# Redesigning a minibinder against a death-on-curing toxin

The target is a type II toxin-antitoxin system death-on-curing family toxin from Brevibacterium.

Target sequence: MTIVYLGVEDVIRIHDSEERSGVRDRGILESAVEAPKGGFGGQEYYESLIEKAAALMRGLAQGHPFVDGNKRCAWLSAIVFLQLNDVSIVADQKIAAEFVEITVVKNRGSIAEIAGFLNRHQVLS

Starting binder: MSKKEKKREEELEKAFENFVKEFYKSIKSFSPKIRKYLENFMKKNVERFKKIDSVDEKEAYFRDLKLAAAILLKHMKKEEEKRKKKK

A model of the two together, with the target as the first chain:
Amino acid sequence: MTIVYLGVEDVIRIHDSEERSGVRDRGILESAVEAPKGGFGGQEYYESLIEKAAALMRGLAQGHPFVDGNKRCAWLSAIVFLQLNDVSIVADQKIAAEFVEITVVKNRGSIAEIAGFLNRHQVLS
Amino acid sequence: MSKKEKKREEELEKAFENFVKEFYKSIKSFSPKIRKYLENFMKKNVERFKKIDSVDEKEAYFRDLKLAAAILLKHMKKEEEKRKKKK
């Protein structure tokens, strides 16, 4: 089985499970959803599942495609993407929320910083 | 753990068990290869859920798993349709 990627409708479903606001900018949403597959010259920017999840989280959190709930949706979308692909992240919900708000959004967190956080909270079986 | 929190955890465990049971019922119609994949997906998540100590984290894990399972089933239905076209 290949990597299971989230589509736009999947991310909207995730967002709607937590927040009842709508899509603010569909173009930004589409770009964020496609970010994990991004690349140049036939090479993907993000080769690992963790890096792909980080790209998704950053695009949603920083891009602000929904009217509200972007930070929560960014976290959940990344976690669900990883879980679909047999990678489980378990983190204290307050710590995760603070990470997205401060590191990812306020401090314009890099892919490496986001991937590092996800990797440190990965549950290995 | 308080009596209230112990009851909350018991209710959560029961809800999780029912969810897993319904998931296994819902995948019976898939081809053997895809059904095995879905069974392995759920088996691993059940094992991981049991290892979580915090009731709050278990609750979040279960919520996230419900979303992941629904999306995975949608993806696997599309995969099943592609396999039928190949014969």
């Amino acid at each position: 089985m290949t990597i299971v990627y989230l589509g736009v409708e999947d991310v909207i479903r995730i967002h709607d499970s937590e927040e009842r606001s709508g899509v603010r900018d569909r173009g930004i949403l589409e770009s964020a959803v496609e970010a994990p597959k991004g690349g140049f010259g036939g090479q993907e920017y993000y080769e690992s599942l963790i890096e792909k999840a980080a790209a998704l989280m950053r695009g949603l959190a920083q891009g602000h495609p929904f009217v509200d709930g972007n930070k929560r949706c960014a976290w959940l979308s990344a976690i669900v993407f990883l879980q679909l692909n047999d990678v489980s992240i378990v983190a204290d919900q307050k710590i995760a929320a603070e990470f997205v708000e401060i590191t990812v959004v306020k401090n314009r967190g890099s892919i490496a910083e986001i991937a590092g956080f996800l990797n440190r909270h990965q549950v290995l079986s | 753990m308080s009596k209230k929190e112990k009851k909350r955890e018991e209710e959560l465990e029961k809800a999780f068990e029912n969810f897993v049971k319904e998931f296994y019922k819902s995948i019976k119609s898939f081809s053997p290869k895809i059904r095995k994949y879905l069974e392995n997906f759920m088996k691993k998540n059940v094992e991981r859920f049991k290892k979580i100590d915090s009731v709050d984290e278990k609750e979040a894990y279960f919520r996230d798993l419900k979303l992941a399972a629904a999306i995975l089933l949608k993806h696997m239905k599309k995969e099943e349709e592609k396999r039928k076209k190949k014969k």

Every structure here, and every verdict on binding, is computed rather than measured.

## Y37M, N45Y and L65N

The binder's Y37 rests on target M1, while N45 hydrogen-bonds to target Q83 and L65 packs against it. In this mutant, predicted recognition of the target is poorer. N65 still meets Q83, but M37 and Y45 only graze their partners. The missing hydrogen bond may contribute, and the starting design remains the current lead.

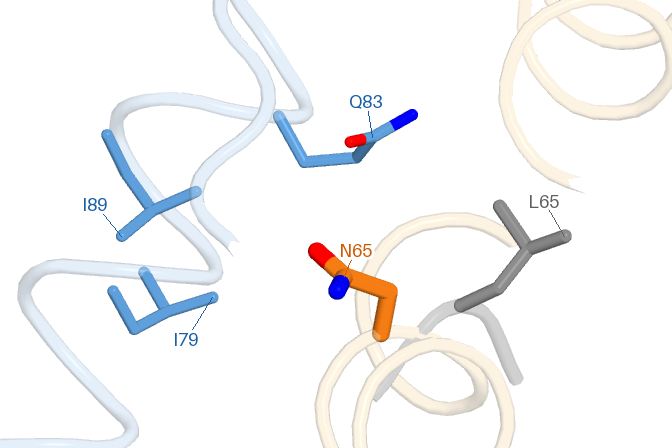
L65N beside target Q83, with the old side chain gray, the new one orange and target residues blue. Here and below, any dashes link polar atoms that lie close in one sampled model; a bond that most other predictions lack is treated as absent in the text.

## F41L, E57A and D64G

Binder E57 lies against target V90, while F41 and D64 merely brush the helix carrying target Q83. I'd call this mutant neutral for predicted binding, so it is not kept. L41 reaches target D86, and A57 makes a backbone hydrogen bond with target D92. None of the three original side chains seems essential.

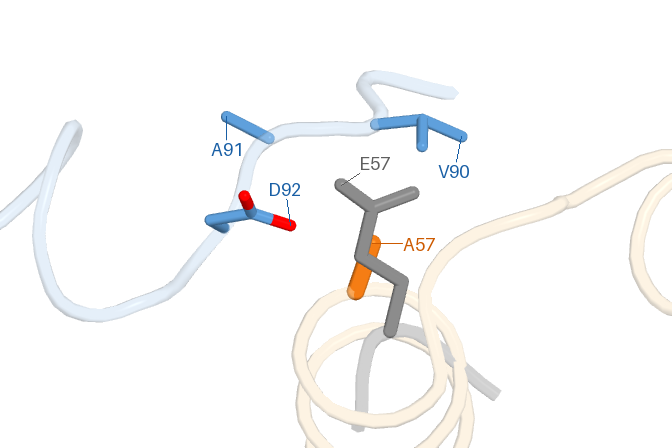
E57A near target V90, A91 and D92.

## N45Q, D64E and A68Q

Alongside N45 and D64, this mutant changes A68, which nestles against target Q83 and L84. When these substitutions enter the current lead, predicted binding declines sharply. E64 gains a salt bridge to target R72, but Q45 loses the Q83 hydrogen bond and binder R48 loses its salt bridge to target D86. Q68 presses on target V80 and Q83, perhaps crowding a close fit.

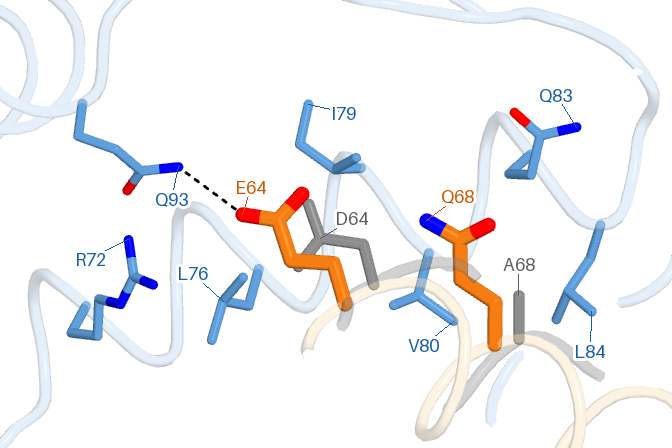
A68Q and D64E with target R72, L76, V80 and Q83.

## Y37D, E57Y and D64W

These substitutions replace the contacts with target M1 and V90 and enlarge the lightly engaged D64. Under them, modelled binding is much worse. D37 still touches M1, Y57 meets target D92 and W64 meets target I79, but binder Y61 leaves V90. The new rings may be too bulky to let the helix settle.

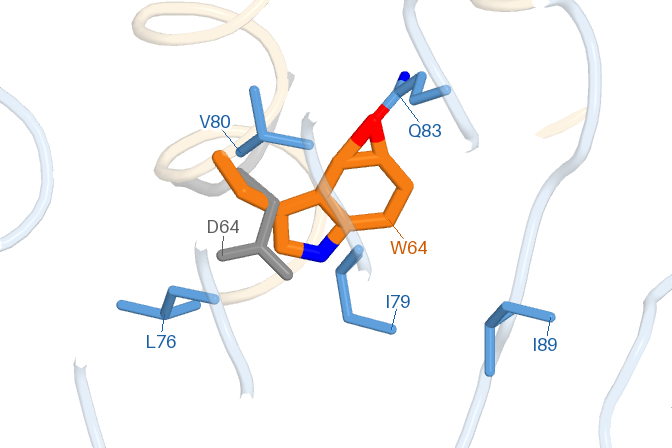
D64W among target L76, I79, V80 and Q83.

## K51E, E57Q and A68R

Binder K51 skims target S125, E57 touches target V90, and A68 faces target Q83 and L84. Relative to the current lead, this is predicted to be a far poorer binder. R68 lies on target V80 and the binder shifts, breaking the N45 hydrogen bond and R48 salt bridge. A long, charged side chain probably fits badly in alanine's place.

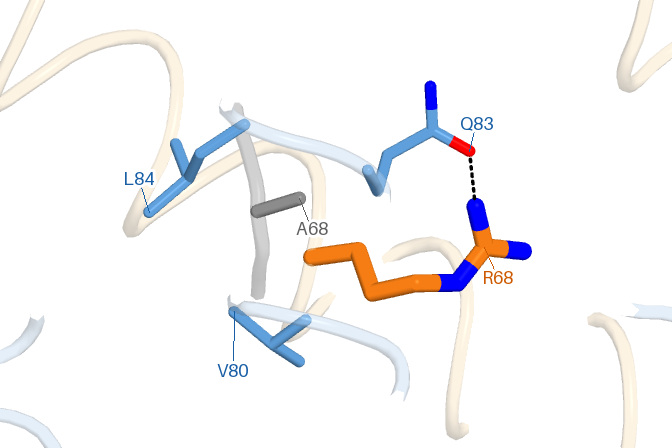
A68R beside target V80, Q83 and L84.

## Y37M, I71N and L72F

Binder I71 sits among target L6, D10, I14 and L84, with L72 also on L84 and Y37 on M1. In this mutant, predicted recognition is far poorer. No reliable bound structure emerges, so there are no new contacts to read. Putting polar asparagine into a largely hydrophobic patch is a plausible cause.

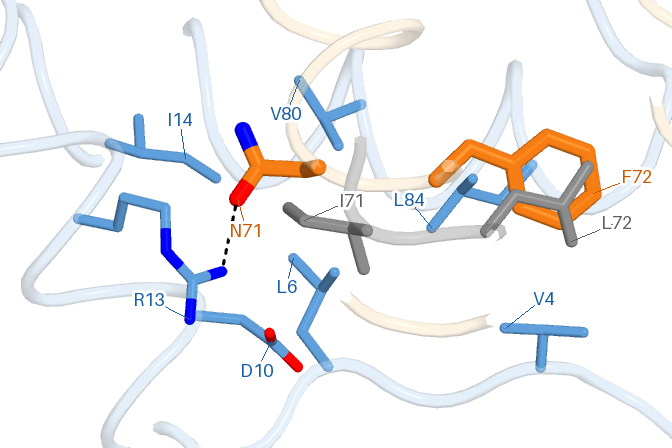
I71N and L72F with target L6, D10, I14 and L84.

## E57N, R63A and L65Q

Binder R63 forms a salt bridge with target E18 and a hydrogen bond with Q93, but sits near the target's like-charged R72. E57 and L65 touch target V90 and Q83. I'd call this mutant a heavy loser for predicted binding. Q65 hydrogen-bonds to Q83, while N57 barely engages and A63 makes no lasting contact. Losing arginine's interactions with nothing in their place may hurt.

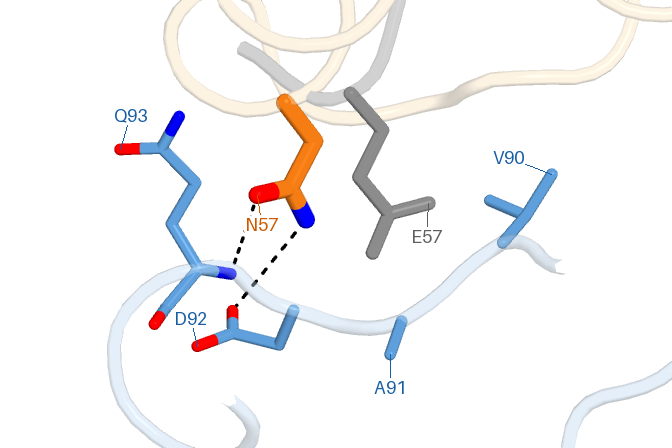
E57N near target V90, D92 and Q93.

## R48Q, A68S and K84R

Binder R48 pairs with target D86 and hydrogen-bonds to target S88 and S125. A68 faces target Q83, and binder K84 has no stable partner. With these substitutions, predicted binding holds steady, and the lead is unchanged. Q48 retains only a contact with target V123, but the small hydroxyl of S68 hydrogen-bonds to Q83, possibly compensating. R84 stays unengaged.

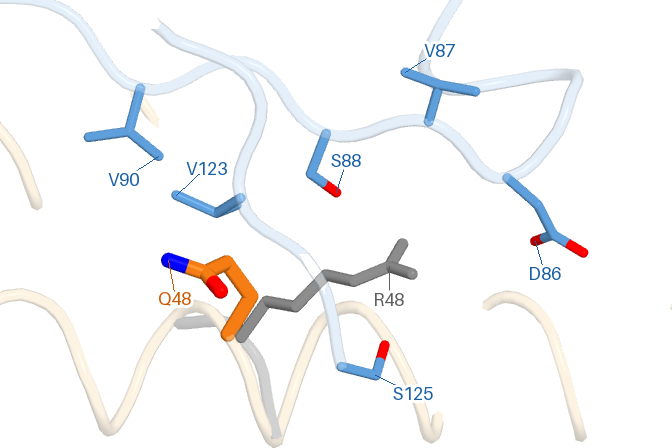
R48Q with target D86, S88, V123 and S125.

## Y37G, K44N and A68I

Binder K44 makes a salt bridge to target D86, while Y37 and A68 touch target M1 and the Q83 region. Under these substitutions, modelled binding is essentially unaffected, and they are not kept. The binder repositions, with N44 hydrogen-bonding to target S88 and I68 on target V80. New contacts seem to offset lost ones, and the Y37 ring looks dispensable.

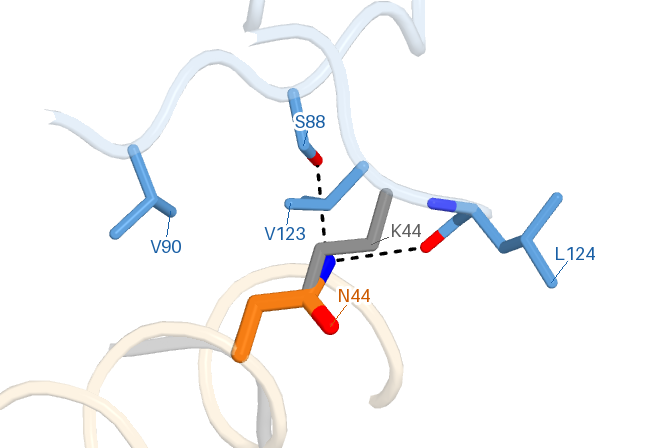
K44N near target S88 and V123, with the old binder overlaid on the new pose.

## K44R, A68Y and L72H

K44 pairs with target D86, and both A68 and L72 touch target L84. Against the current lead, this is predicted to be a much poorer binder. R44 keeps the salt bridge and H72 stays on L84, but Y68 pushes against target V80 and Q83. The pose moves and binder R48 loses its salt bridge, again suggesting crowding at 68.

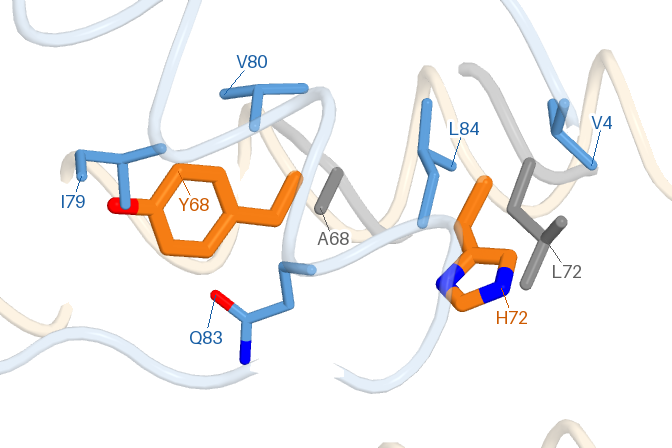
A68Y and L72H with target V80, Q83 and L84.

## L12V, R48Q and L67I

Binder L12 makes no steady contact, R48 holds target D86 and S88, and L67 rests on target S17. In this mutant, predicted recognition is poorer. V12 remains uninvolved, Q48 touches target V123, and I67 meets target V80. R48Q was tolerated earlier, so the absence of S68, or either accompanying substitution, may explain the difference.

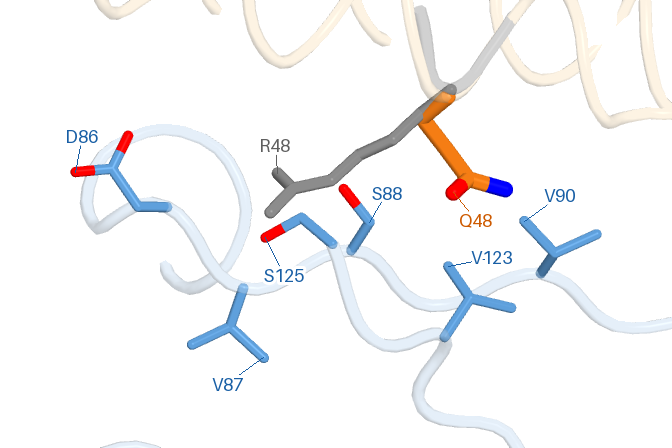
R48Q near target D86, S88 and V123.

## K44Y, R48H and I71Y

K44 and R48 supply the positive charges around target D86, and I71 fills the patch by target I14 and L84. I'd call this mutant a severe loser for predicted binding. The complex is too uncertain to interpret, though removing those charges while forcing a ring into the patch could disrupt both sites.

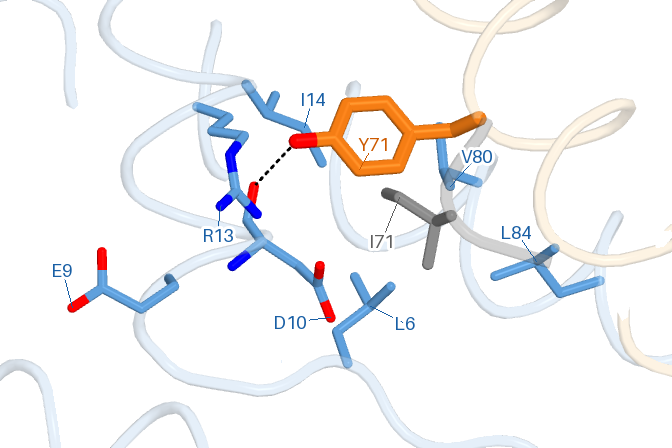
I71Y among target L6, D10, I14 and L84.

## R48Q, L72F and H75M

Besides R48, the partner of target D86, this mutant changes L72 and H75, which touch target L84 and V4. Once these substitutions are introduced, predicted binding falls steeply. F72 and M75 keep those partners, but binder I71 leaves target L6 and L84, and binder K74 loses its salt bridge to target D10. The larger F72 may pry this end away.

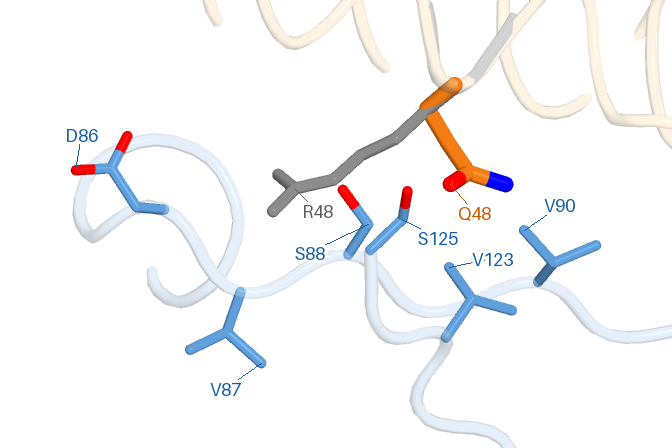
R48Q with target D86, S88 and S125.

## R48H, I52D and H75M

Binder I52, in a loop, covers target V90, while R48 and H75 meet target D86 and V4. Under these substitutions, modelled binding is far worse. M75 stays on V4, H48 touches only target V123, and D52 disengages. Aspartate is probably a poor partner for valine, and histidine fails to reproduce arginine's polar contacts.

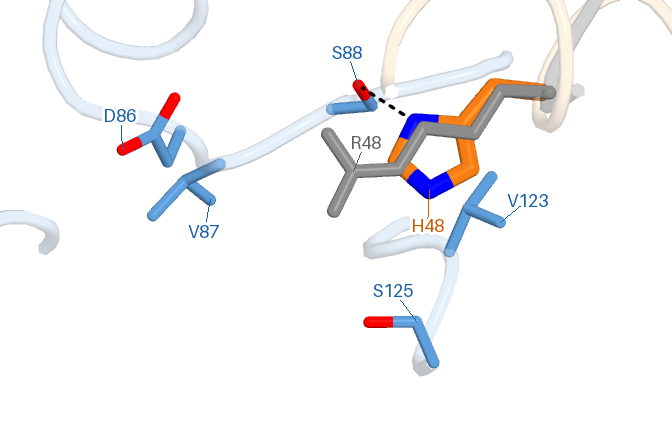
R48H beside target D86, S88 and V123.

## N45K, E57D and A60M

Binder N45, E57 and A60 contact target Q83, V90 and Q93, respectively. Relative to the current lead, the mutant is a poorer predicted binder. All three partners are retained, and K45 even reaches Q83's backbone. However, binder R48 loses its D86 salt bridge and Y61 its hydrogen bond to target S88, so local gains may come at the neighbours' expense.

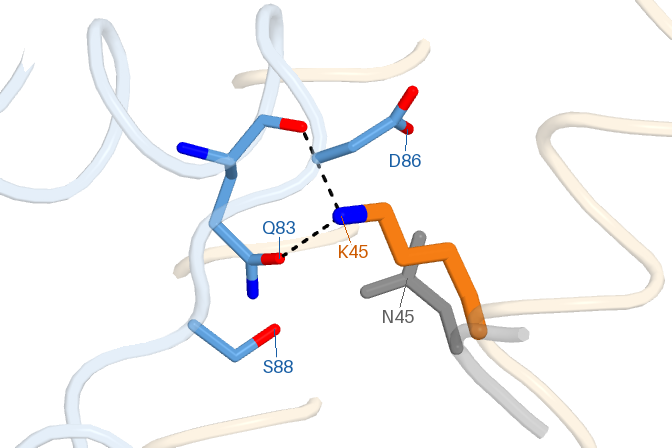
N45K with target Q83, D86 and S88.

## A60Q, R63F and A70E

A60 touches target Q93, R63 lies between target E18 and R72, and A70 just reaches target R13. In this mutant, predicted recognition is better, and it becomes the current lead. Q60 hydrogen-bonds to Q93, F63 packs against target L76, and E70 forms a salt bridge with R13. Phenylalanine removes the likely repulsion from R72 while, unlike alanine, keeping contact. Any of the three could be responsible.

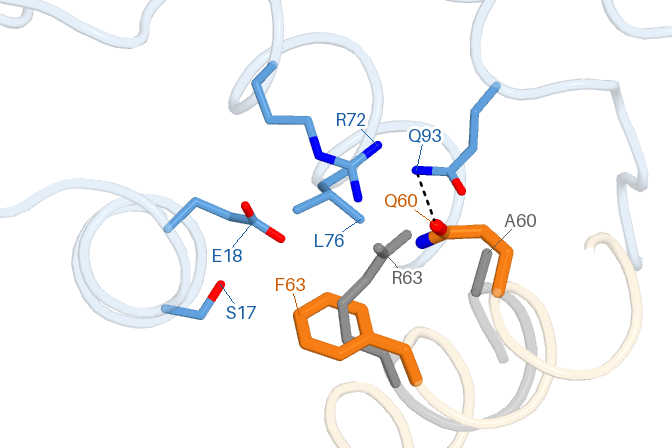
R63F and A60Q with target E18, R72, L76 and Q93.

## F41W, K44R and A68S

In the new lead, F41 grazes target Q83 and L84, K44 pairs with target D86, and A68 touches Q83. I'd call this mutant a winner for predicted binding, and it takes the lead. W41 hydrogen-bonds to Q83's backbone, S68 also bonds to Q83, and R44 preserves the salt bridge. The added hydrogen bonds plausibly help, although no substitution was tested alone.

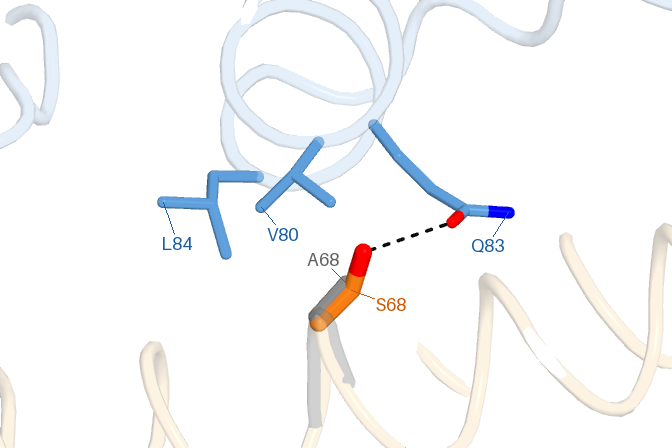
A68S beside target V80, Q83 and L84.

## The resulting design

The best design carries F41W, K44R, A60Q, R63F, A68S and A70E. It is predicted to bind better than the starting design, with a confidently modelled interface.

Final binder: MSKKEKKREEELEKAFENFVKEFYKSIKSFSPKIRKYLENWMKRNVERFKKIDSVDEKEQYFFDLKLSAEILLKHMKKEEEKRKKKK

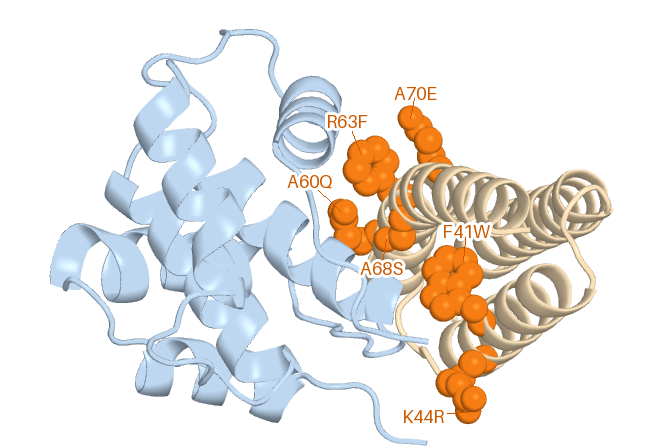
The final complex, with the target pale blue, the binder pale orange and changed side chains as orange spheres.

## What this target wants

The predictions favor aliphatic side chains at binder positions 67, 71 and 72, covering target I14, L76, V80 and L84. Around target Q83, they favor hydrogen bonds from W41, N45 and a small S68, with L65 packed alongside.

They also favor complementary charges: binder R44 and R48 for target D86, E70 for target R13, and K74 for target D10. Binder Y61 bonds to target S88 and covers V90, Q60 bonds to Q93, and H75 meets V4 and D10. Position 63 suits an uncharged ring, which rests against target E18 in the final model.

Since substitutions always came in groups, the warnings are inferences. The predictions argue against long or aromatic side chains at 68, enlarging 64, replacing I71 or L72 with polar or aromatic residues, and putting aspartate at 52. A new contact appears to be worth little when it unseats the ones around it.